# Minibinder variants against a DUF4325 domain-containing protein

The target was a DUF4325 domain-containing protein.

Target sequence: MVLVQISNHVGRCYSNEDGKIIKDILKSHLDKGHNITVSFKDIDGVTSSFVNTAFIELLNEYEFDFIKKSIRFVNSTKQINDMIKDRFLFEVNRRKNLIIA

Starting binder: MSAEERFRRFRREAEEEFREELENFKAELRGADLAEAIWYYKQGIKDGTVIYRYFLKRAGRDNPAKRRVAREFYEEFLRELREAFEEHRRALQ

Computed backbone of the complex, before any changes:
Amino acid sequence: MVLVQISNHVGRCYSNEDGKIIKDILKSHLDKGHNITVSFKDIDGVTSSFVNTAFIELLNEYEFDFIKKSIRFVNSTKQINDMIKDRFLFEVNRRKNLIIA
Amino acid sequence: MSAEERFRRFRREAEEEFREELENFKAELRGADLAEAIWYYKQGIKDGTVIYRYFLKRAGRDNPAKRRVAREFYEEFLRELREAFEEHRRALQ
């Protein structure tokens, strides 16, 4: 189990650039088969831009079930949890809908 | 850093953050159908609240000038967000 405390790597969680820093760290660990605990200690909220880039873009390389098994979030507020969950559900559903029979 | 310089930095950072999020919303709208655009718009409203609360917290309760600046950028963000959404919706008709 690997701890990634977001506040040690970025000053805030708002931009695509902030998100890319976190995404690259997560990819490194996922490629090694590590389980990851992502800590939002000292982070009050996140934007769509950050969540998209840091976490949702992982769907481009990994299956959703694998991401869910491999990454857990701690020290997160309700806003953070809702943002991440809602955007994952939206994107997974959107990608399924793009496959039209 | 002087109080005046701290205020100008605060104002600049608030302006930049709201503008970046607005531009990201506009990028998400490109190619969105109506259902997707509505979903993105609702998320954009939430994003504005996150940014606004952050700047209010940084301003503190005893700094009305900073709090006013944060509110003015937040209100402008919401206005521009709605305008971008409505323009996109009309183009879909």

All structures and binding outcomes here were computed by a predictive model, and none was measured in an experiment.

Round 1. The mutation p.Asp47Thr changed a residue in the binder's second helix that lay against target Thr47 and Ser48, hydrogen bonding to both the backbone and side chain of the serine. It was predicted to diminish binding, so the starting binder remained the parent sequence. Threonine kept only the backbone bond, which suggested that the carboxylate was better at engaging both parts of target Ser48.

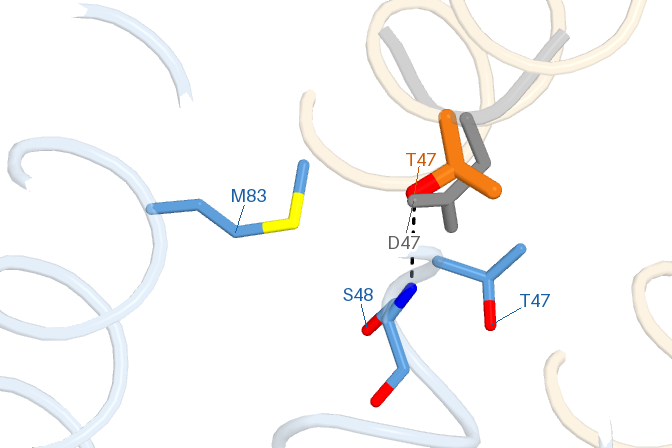
The p.Asp47Thr site, with the old side chain in gray, the new one in orange, and target Thr47, Ser48 and Met83 in blue. Dashes in these pictures mark polar contacts in a single prediction; the discussion ignores those that don't recur across predictions.

Round 2. In the same helix, p.Trp39Lys replaced a ring system resting on target Arg87 and Phe90. The modelled interface deteriorated, and the mutation was dropped. Lysine lost both contacts and only grazed target Asp86. A flexible, positive side chain was probably a poor substitute for a flat surface beside an arginine and a phenyl ring.

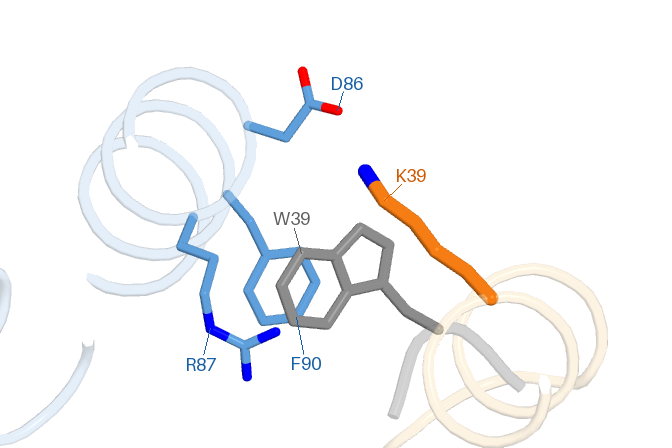
The p.Trp39Lys mutation beside target Asp86, Arg87 and Phe90.

Round 3. One turn away, p.Glu36Val altered a glutamate that touched target Phe90 and Arg94. The variant scored below the parent sequence and was set aside. Valine still met target Phe90 but no longer reached Arg94, although that alone did not establish the cause.

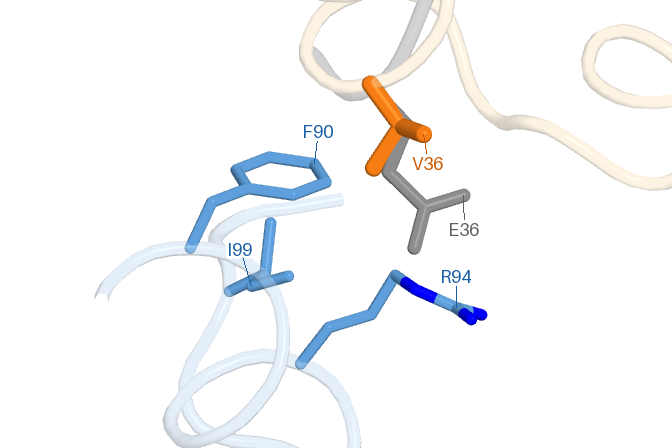
The p.Glu36Val mutation with target Phe90, Arg94 and Ile99.

Round 4. With p.Glu36Gln, the same glutamate gave way to a neutral residue of similar shape. Predicted binding was about level, and glutamate stayed. Glutamine also touched target Phe90 without Arg94, so neither the missing contact nor the missing charge readily explained the valine result.

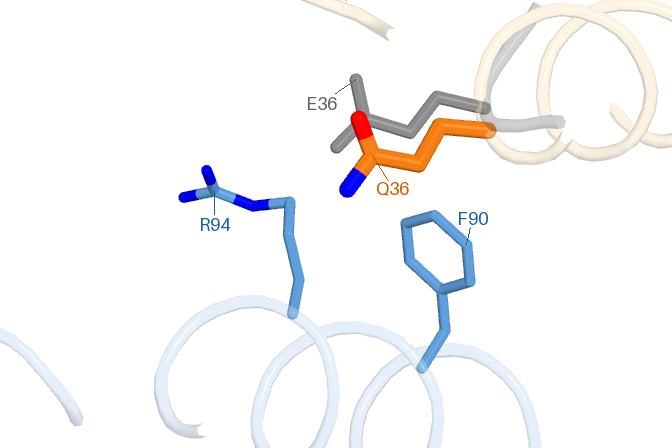
The p.Glu36Gln mutation near target Phe90 and Arg94.

Round 5. The pair p.Glu21Tyr + p.Glu36Asp shortened that glutamate and replaced another, in the first helix, which touched target Thr47 and hydrogen bonded to Ser49. The modelled interface deteriorated sharply, and neither was kept. Binder Tyr21 bonded to target Ser48 instead, while binder Asp36 retained only the Phe90 contact. The bulky tyrosine may have fitted poorly, but the two effects could not be separated.

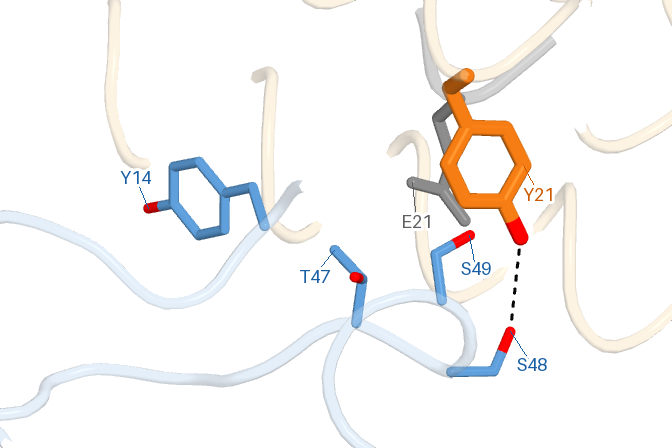
The p.Glu21Tyr mutation among target Tyr14, Thr47, Ser48 and Ser49.

Round 6. In the second helix, p.Ile51Gln replaced an isoleucine packed against target Thr47. This scored far below the parent sequence and was discarded. Glutamine made only glancing contact with target Tyr14 and Thr47, and binder Glu17 came away from Tyr14. The spot seemed to need hydrophobic packing that a polar amide could not supply.

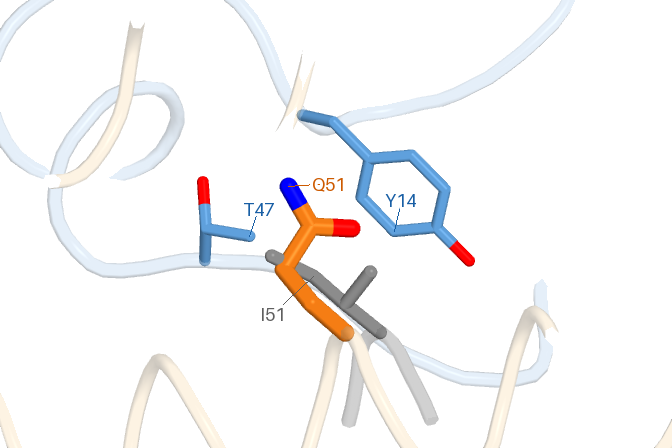
The p.Ile51Gln mutation beside target Tyr14 and Thr47.

Round 7. The mutation p.Glu21Arg reversed the charge of the binder residue facing target Thr47 and Ser49. Predicted binding diminished, so glutamate remained. Arginine hydrogen bonded to target Ser48 and Ser49 but left Thr47, and two other binder residues lost their packing against target Tyr14 and Gln79. The added hydrogen bond apparently did not compensate for a looser fit.

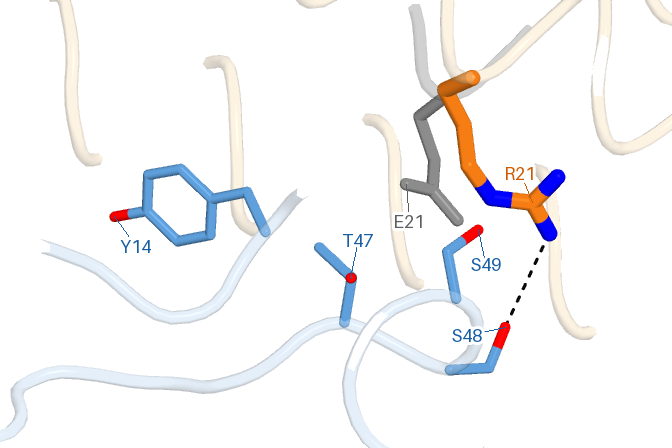
The p.Glu21Arg mutation with target Tyr14, Thr47, Ser48 and Ser49.

Round 8. Next, p.Trp39Ile put a branched aliphatic residue where tryptophan covered target Arg87 and Phe90. It scored below the parent sequence and was not adopted. Isoleucine reached only Phe90, although binder Gln43 gained a hydrogen bond to target Arg87. Taken with the lysine result, this suggested that the position needed a broad aromatic face as well as hydrophobicity.

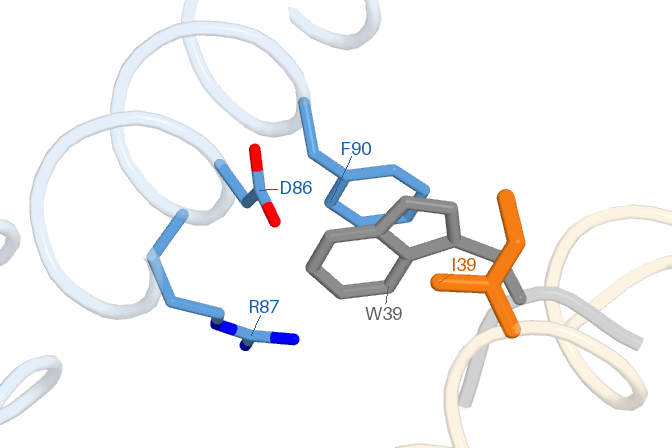
The p.Trp39Ile mutation near target Asp86, Arg87 and Phe90.

Round 9. Late in the second helix, p.Tyr54Ala + p.Arg58Glu changed a tyrosine lying on target Tyr14 and an arginine close to target Arg12. The pair was predicted to boost binding and entered the parent sequence. Binder Glu58 formed a salt bridge with Arg12, and binder Phe55 settled against that arginine too, while the new alanine still touched Tyr14. Turning repulsion into attraction was a plausible reason, but neither mutation was tried alone.

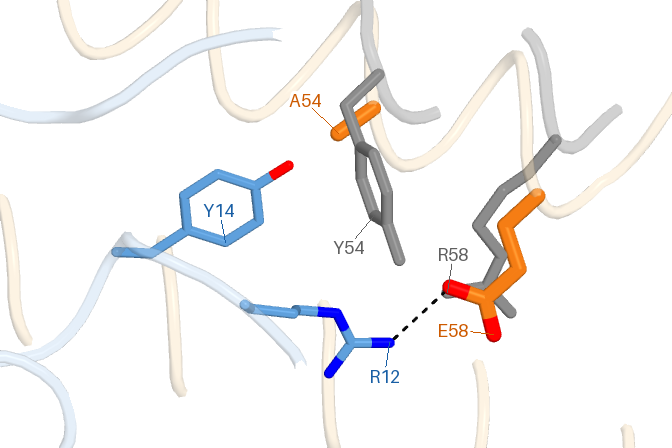
The p.Tyr54Ala + p.Arg58Glu pair with target Arg12 and Tyr14.

Round 10. The mutation p.Arg61Pro fell in a binder loop, at a residue with no lasting target contact. The modelled interface was essentially unchanged, and arginine was retained. Proline did not engage the target either, which probably explained the tolerance.

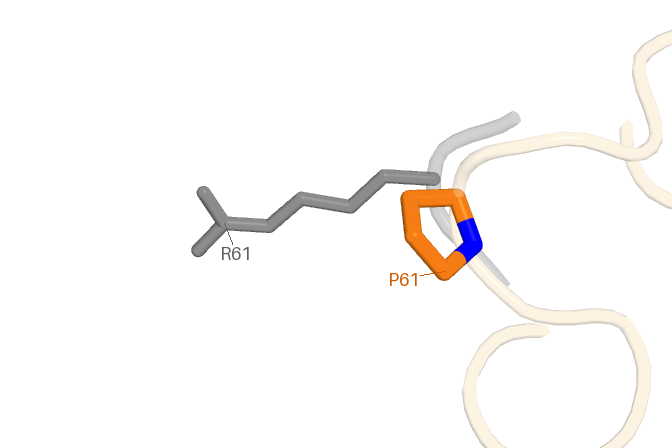
The p.Arg61Pro mutation, with no target residue near enough to show.

Round 11. In the second helix, p.Val50Glu replaced a valine nestled against target Tyr14 and Gly45. Predicted binding diminished greatly, and the mutation was rejected. Glutamate kept both contacts and even hydrogen bonded to Tyr14, but it sat near target Asp44. Repulsion between the acids, perhaps with the cost of partly burying a charge, likely outweighed the new bond.

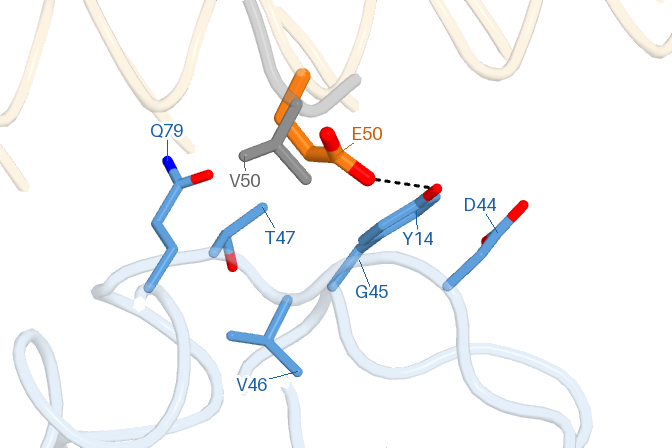
The p.Val50Glu mutation among target Tyr14, Asp44, Gly45 and their neighbors.

Round 12. With p.Trp39Phe, a single ring replaced the tryptophan, which in this parent sequence touched target Asp86, Arg87 and Phe90. The modelled interface improved greatly, and the mutation was carried forward. Phenylalanine preserved those contacts, while binder Tyr40 and Gln43 closed against target Arg87, the glutamine adding a hydrogen bond. The smaller ring may have kept the aromatic face while making room for its neighbors.

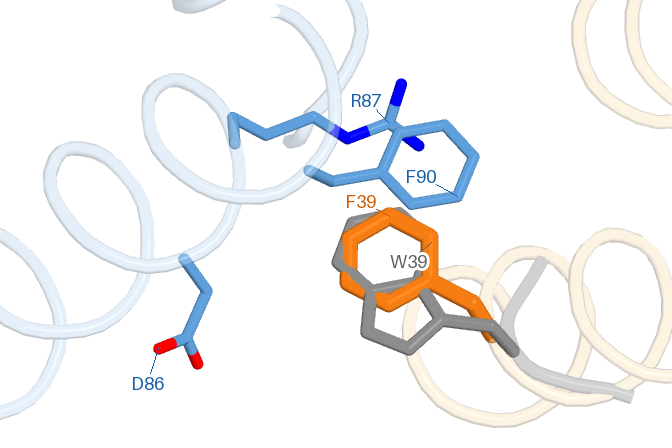
The p.Trp39Phe mutation beside target Asp86, Arg87 and Phe90.

Round 13. The second-helix pair p.Phe55Lys + p.Lys57Arg altered a ring touching target Arg12 and a lysine salt bridged to target Asp44. It scored on a par with the parent sequence and was not kept. Binder Arg57 maintained the bridge and added packing, whereas binder Lys55 put a positive charge near Arg12. The effects may have cancelled, or both may have been small.

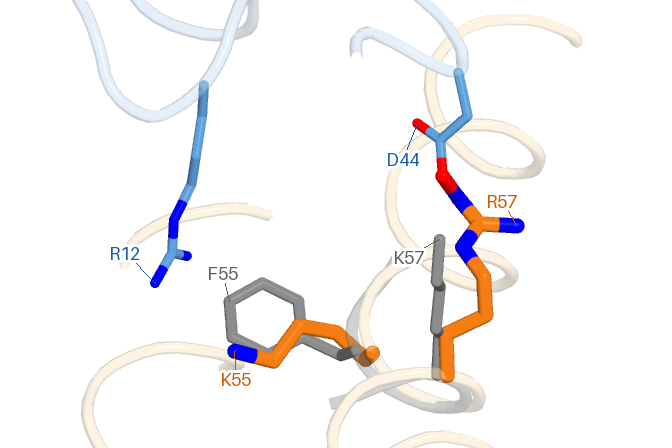
The p.Phe55Lys + p.Lys57Arg pair with target Arg12 and Asp44.

Round 14. The mutation p.Ile45Leu swapped isomers at a second-helix position lacking any persistent target contact. Predicted binding held steady, and isoleucine stayed. Leucine also remained off the interface, and a new salt bridge from binder Lys46 to target Asp86 brought no evident net benefit.

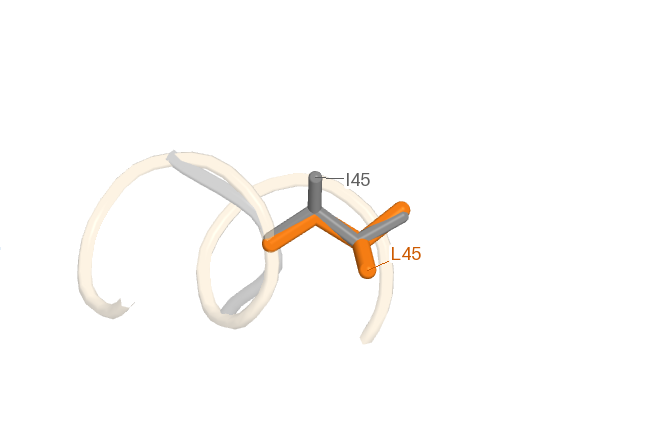
The p.Ile45Leu mutation, with no target residue close enough to draw.

Round 15. In p.Glu20Ser + p.Phe39Met, the first-helix glutamate had touched target Ser15 and bonded to the Asn16 backbone, while the phenylalanine had covered target Asp86, Arg87 and Phe90. The variant scored far below the parent sequence and was dropped. Serine made no stable contact, methionine reached only Phe90, and target Arg87 lost its contacts with binder Glu28 and Tyr40. This fitted a preference for a ring at binder position 39, though the serine could also have contributed.

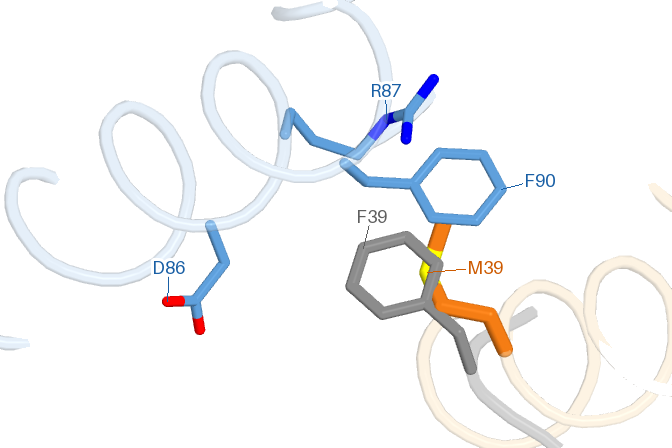
The p.Phe39Met mutation with target Asp86, Arg87 and Phe90.

Round 16. In the first helix, p.Glu28Thr replaced a glutamate that hydrogen bonded to target Asn52 and formed a salt bridge with Arg87. The modelled interface deteriorated, so glutamate was retained. Threonine engaged neither partner, presumably being too short and uncharged, and binder Glu13 and Glu20 lost contacts farther along the helix.

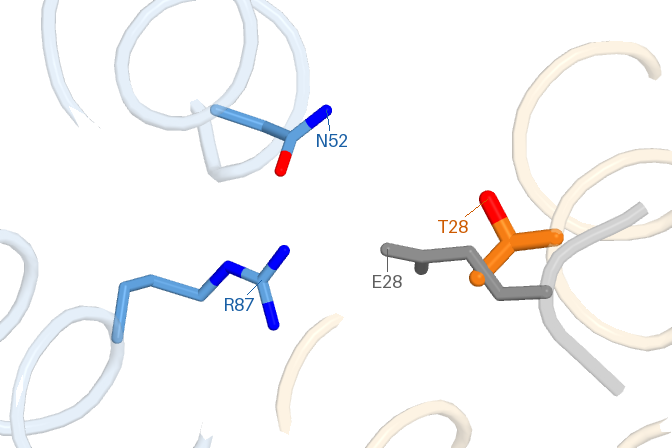
The p.Glu28Thr mutation near target Asn52 and Arg87.

Round 17. Also in the first helix, p.Glu17Asn changed a residue that paired with target Arg12 and leaned on Tyr14. Predicted binding was much the same, and the parent sequence stood. Asparagine only brushed those residues. The salt bridge may have been dispensable because binder Glu58 also paired with Arg12.

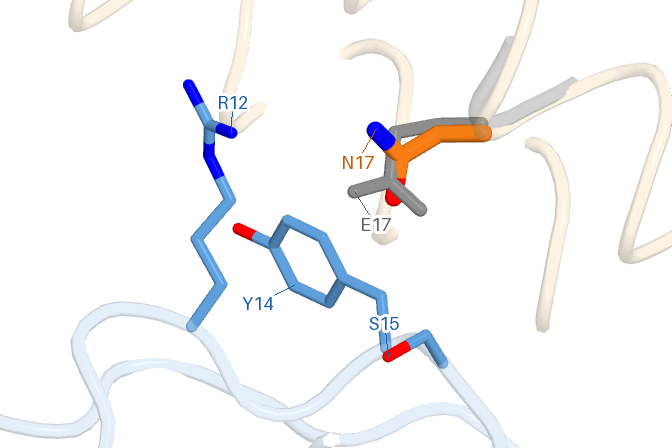
The p.Glu17Asn mutation beside target Arg12, Tyr14 and Ser15.

Round 18. The mutation p.Glu36Gly removed a second-helix side chain that by now touched only target Phe90. It scored about level with the parent sequence and was not taken up. Glycine scarcely reached Phe90, suggesting that this contact mattered little and leaving the earlier valine penalty unexplained.

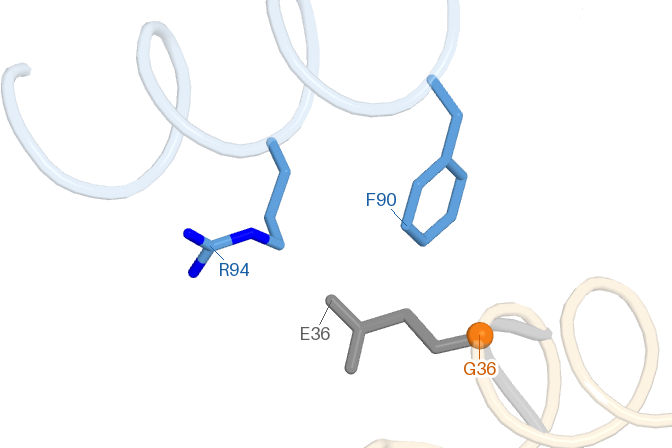
The p.Glu36Gly mutation with target Phe90 and Arg94.

Round 19. With p.Ala54Gly, the second helix lost a methyl group that rested on target Tyr14. This was predicted to boost binding, and the variant became the parent sequence. Glycine itself hardly met Tyr14, but binder Ile51 now packed against the ring. Removing the methyl may have allowed a closer fit, although that isoleucine contact had also appeared in variants that fared worse.

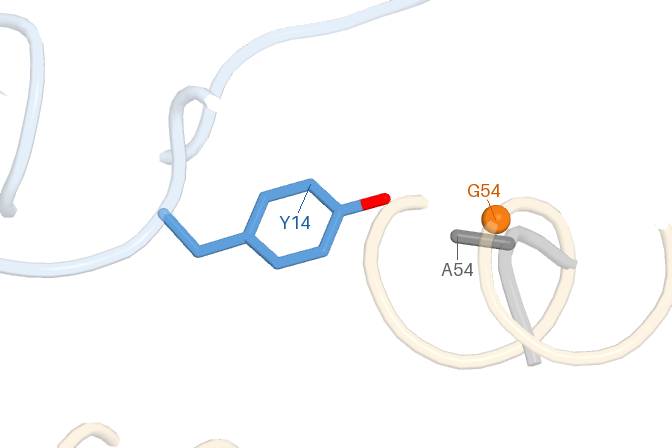
The p.Ala54Gly mutation beside target Tyr14.

The best design overall came from round 19. It carried p.Trp39Phe + p.Tyr54Gly + p.Arg58Glu relative to the starting binder, scored far above it, and had a confidently predicted interface.

Final binder: MSAEERFRRFRREAEEEFREELENFKAELRGADLAEAIFYYKQGIKDGTVIYRGFLKEAGRDNPAKRRVAREFYEEFLRELREAFEEHRRALQ

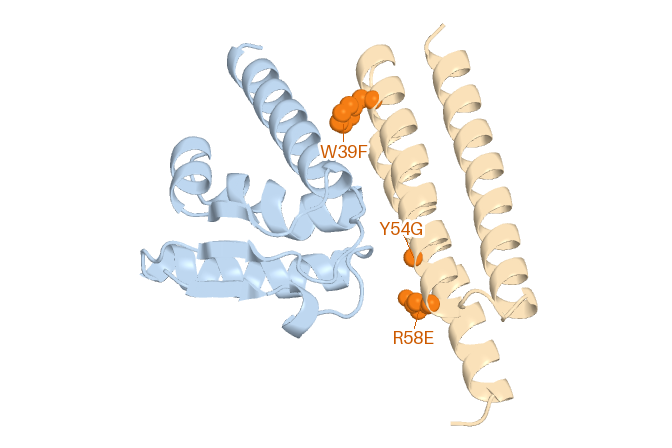
The final complex, with the target in pale blue, the binder in pale orange, and side chains that differ from the start as orange spheres.

Against this target, the predictions favored a compact aromatic ring at binder position 39, facing target Asp86, Arg87 and Phe90. Phenylalanine far outperformed tryptophan, which in turn beat isoleucine and lysine. Around target Tyr14, Gly45 and Thr47, they favored hydrophobic residues in the form of binder Val50 and Ile51, with glycine preferred to alanine at position 54.

The favored polar contacts came largely from acidic side chains: binder Asp47 at target Ser48, binder Glu21 at target Ser49, and binder Glu28 at target Asn52 and Arg87. Binder Glu58 opposite target Arg12 fitted this pattern, though it was introduced only as part of a pair. Binder positions 17, 45 and 61 tolerated the substitutions tried, and position 36 accepted glutamine or glycine but not valine.

The predictions argued against placing an acid at binder position 50 near target Asp44, making position 51 polar, or removing the ring at 39. A new hydrogen bond did not improve modelled binding when it came with lost packing or a nearby like charge.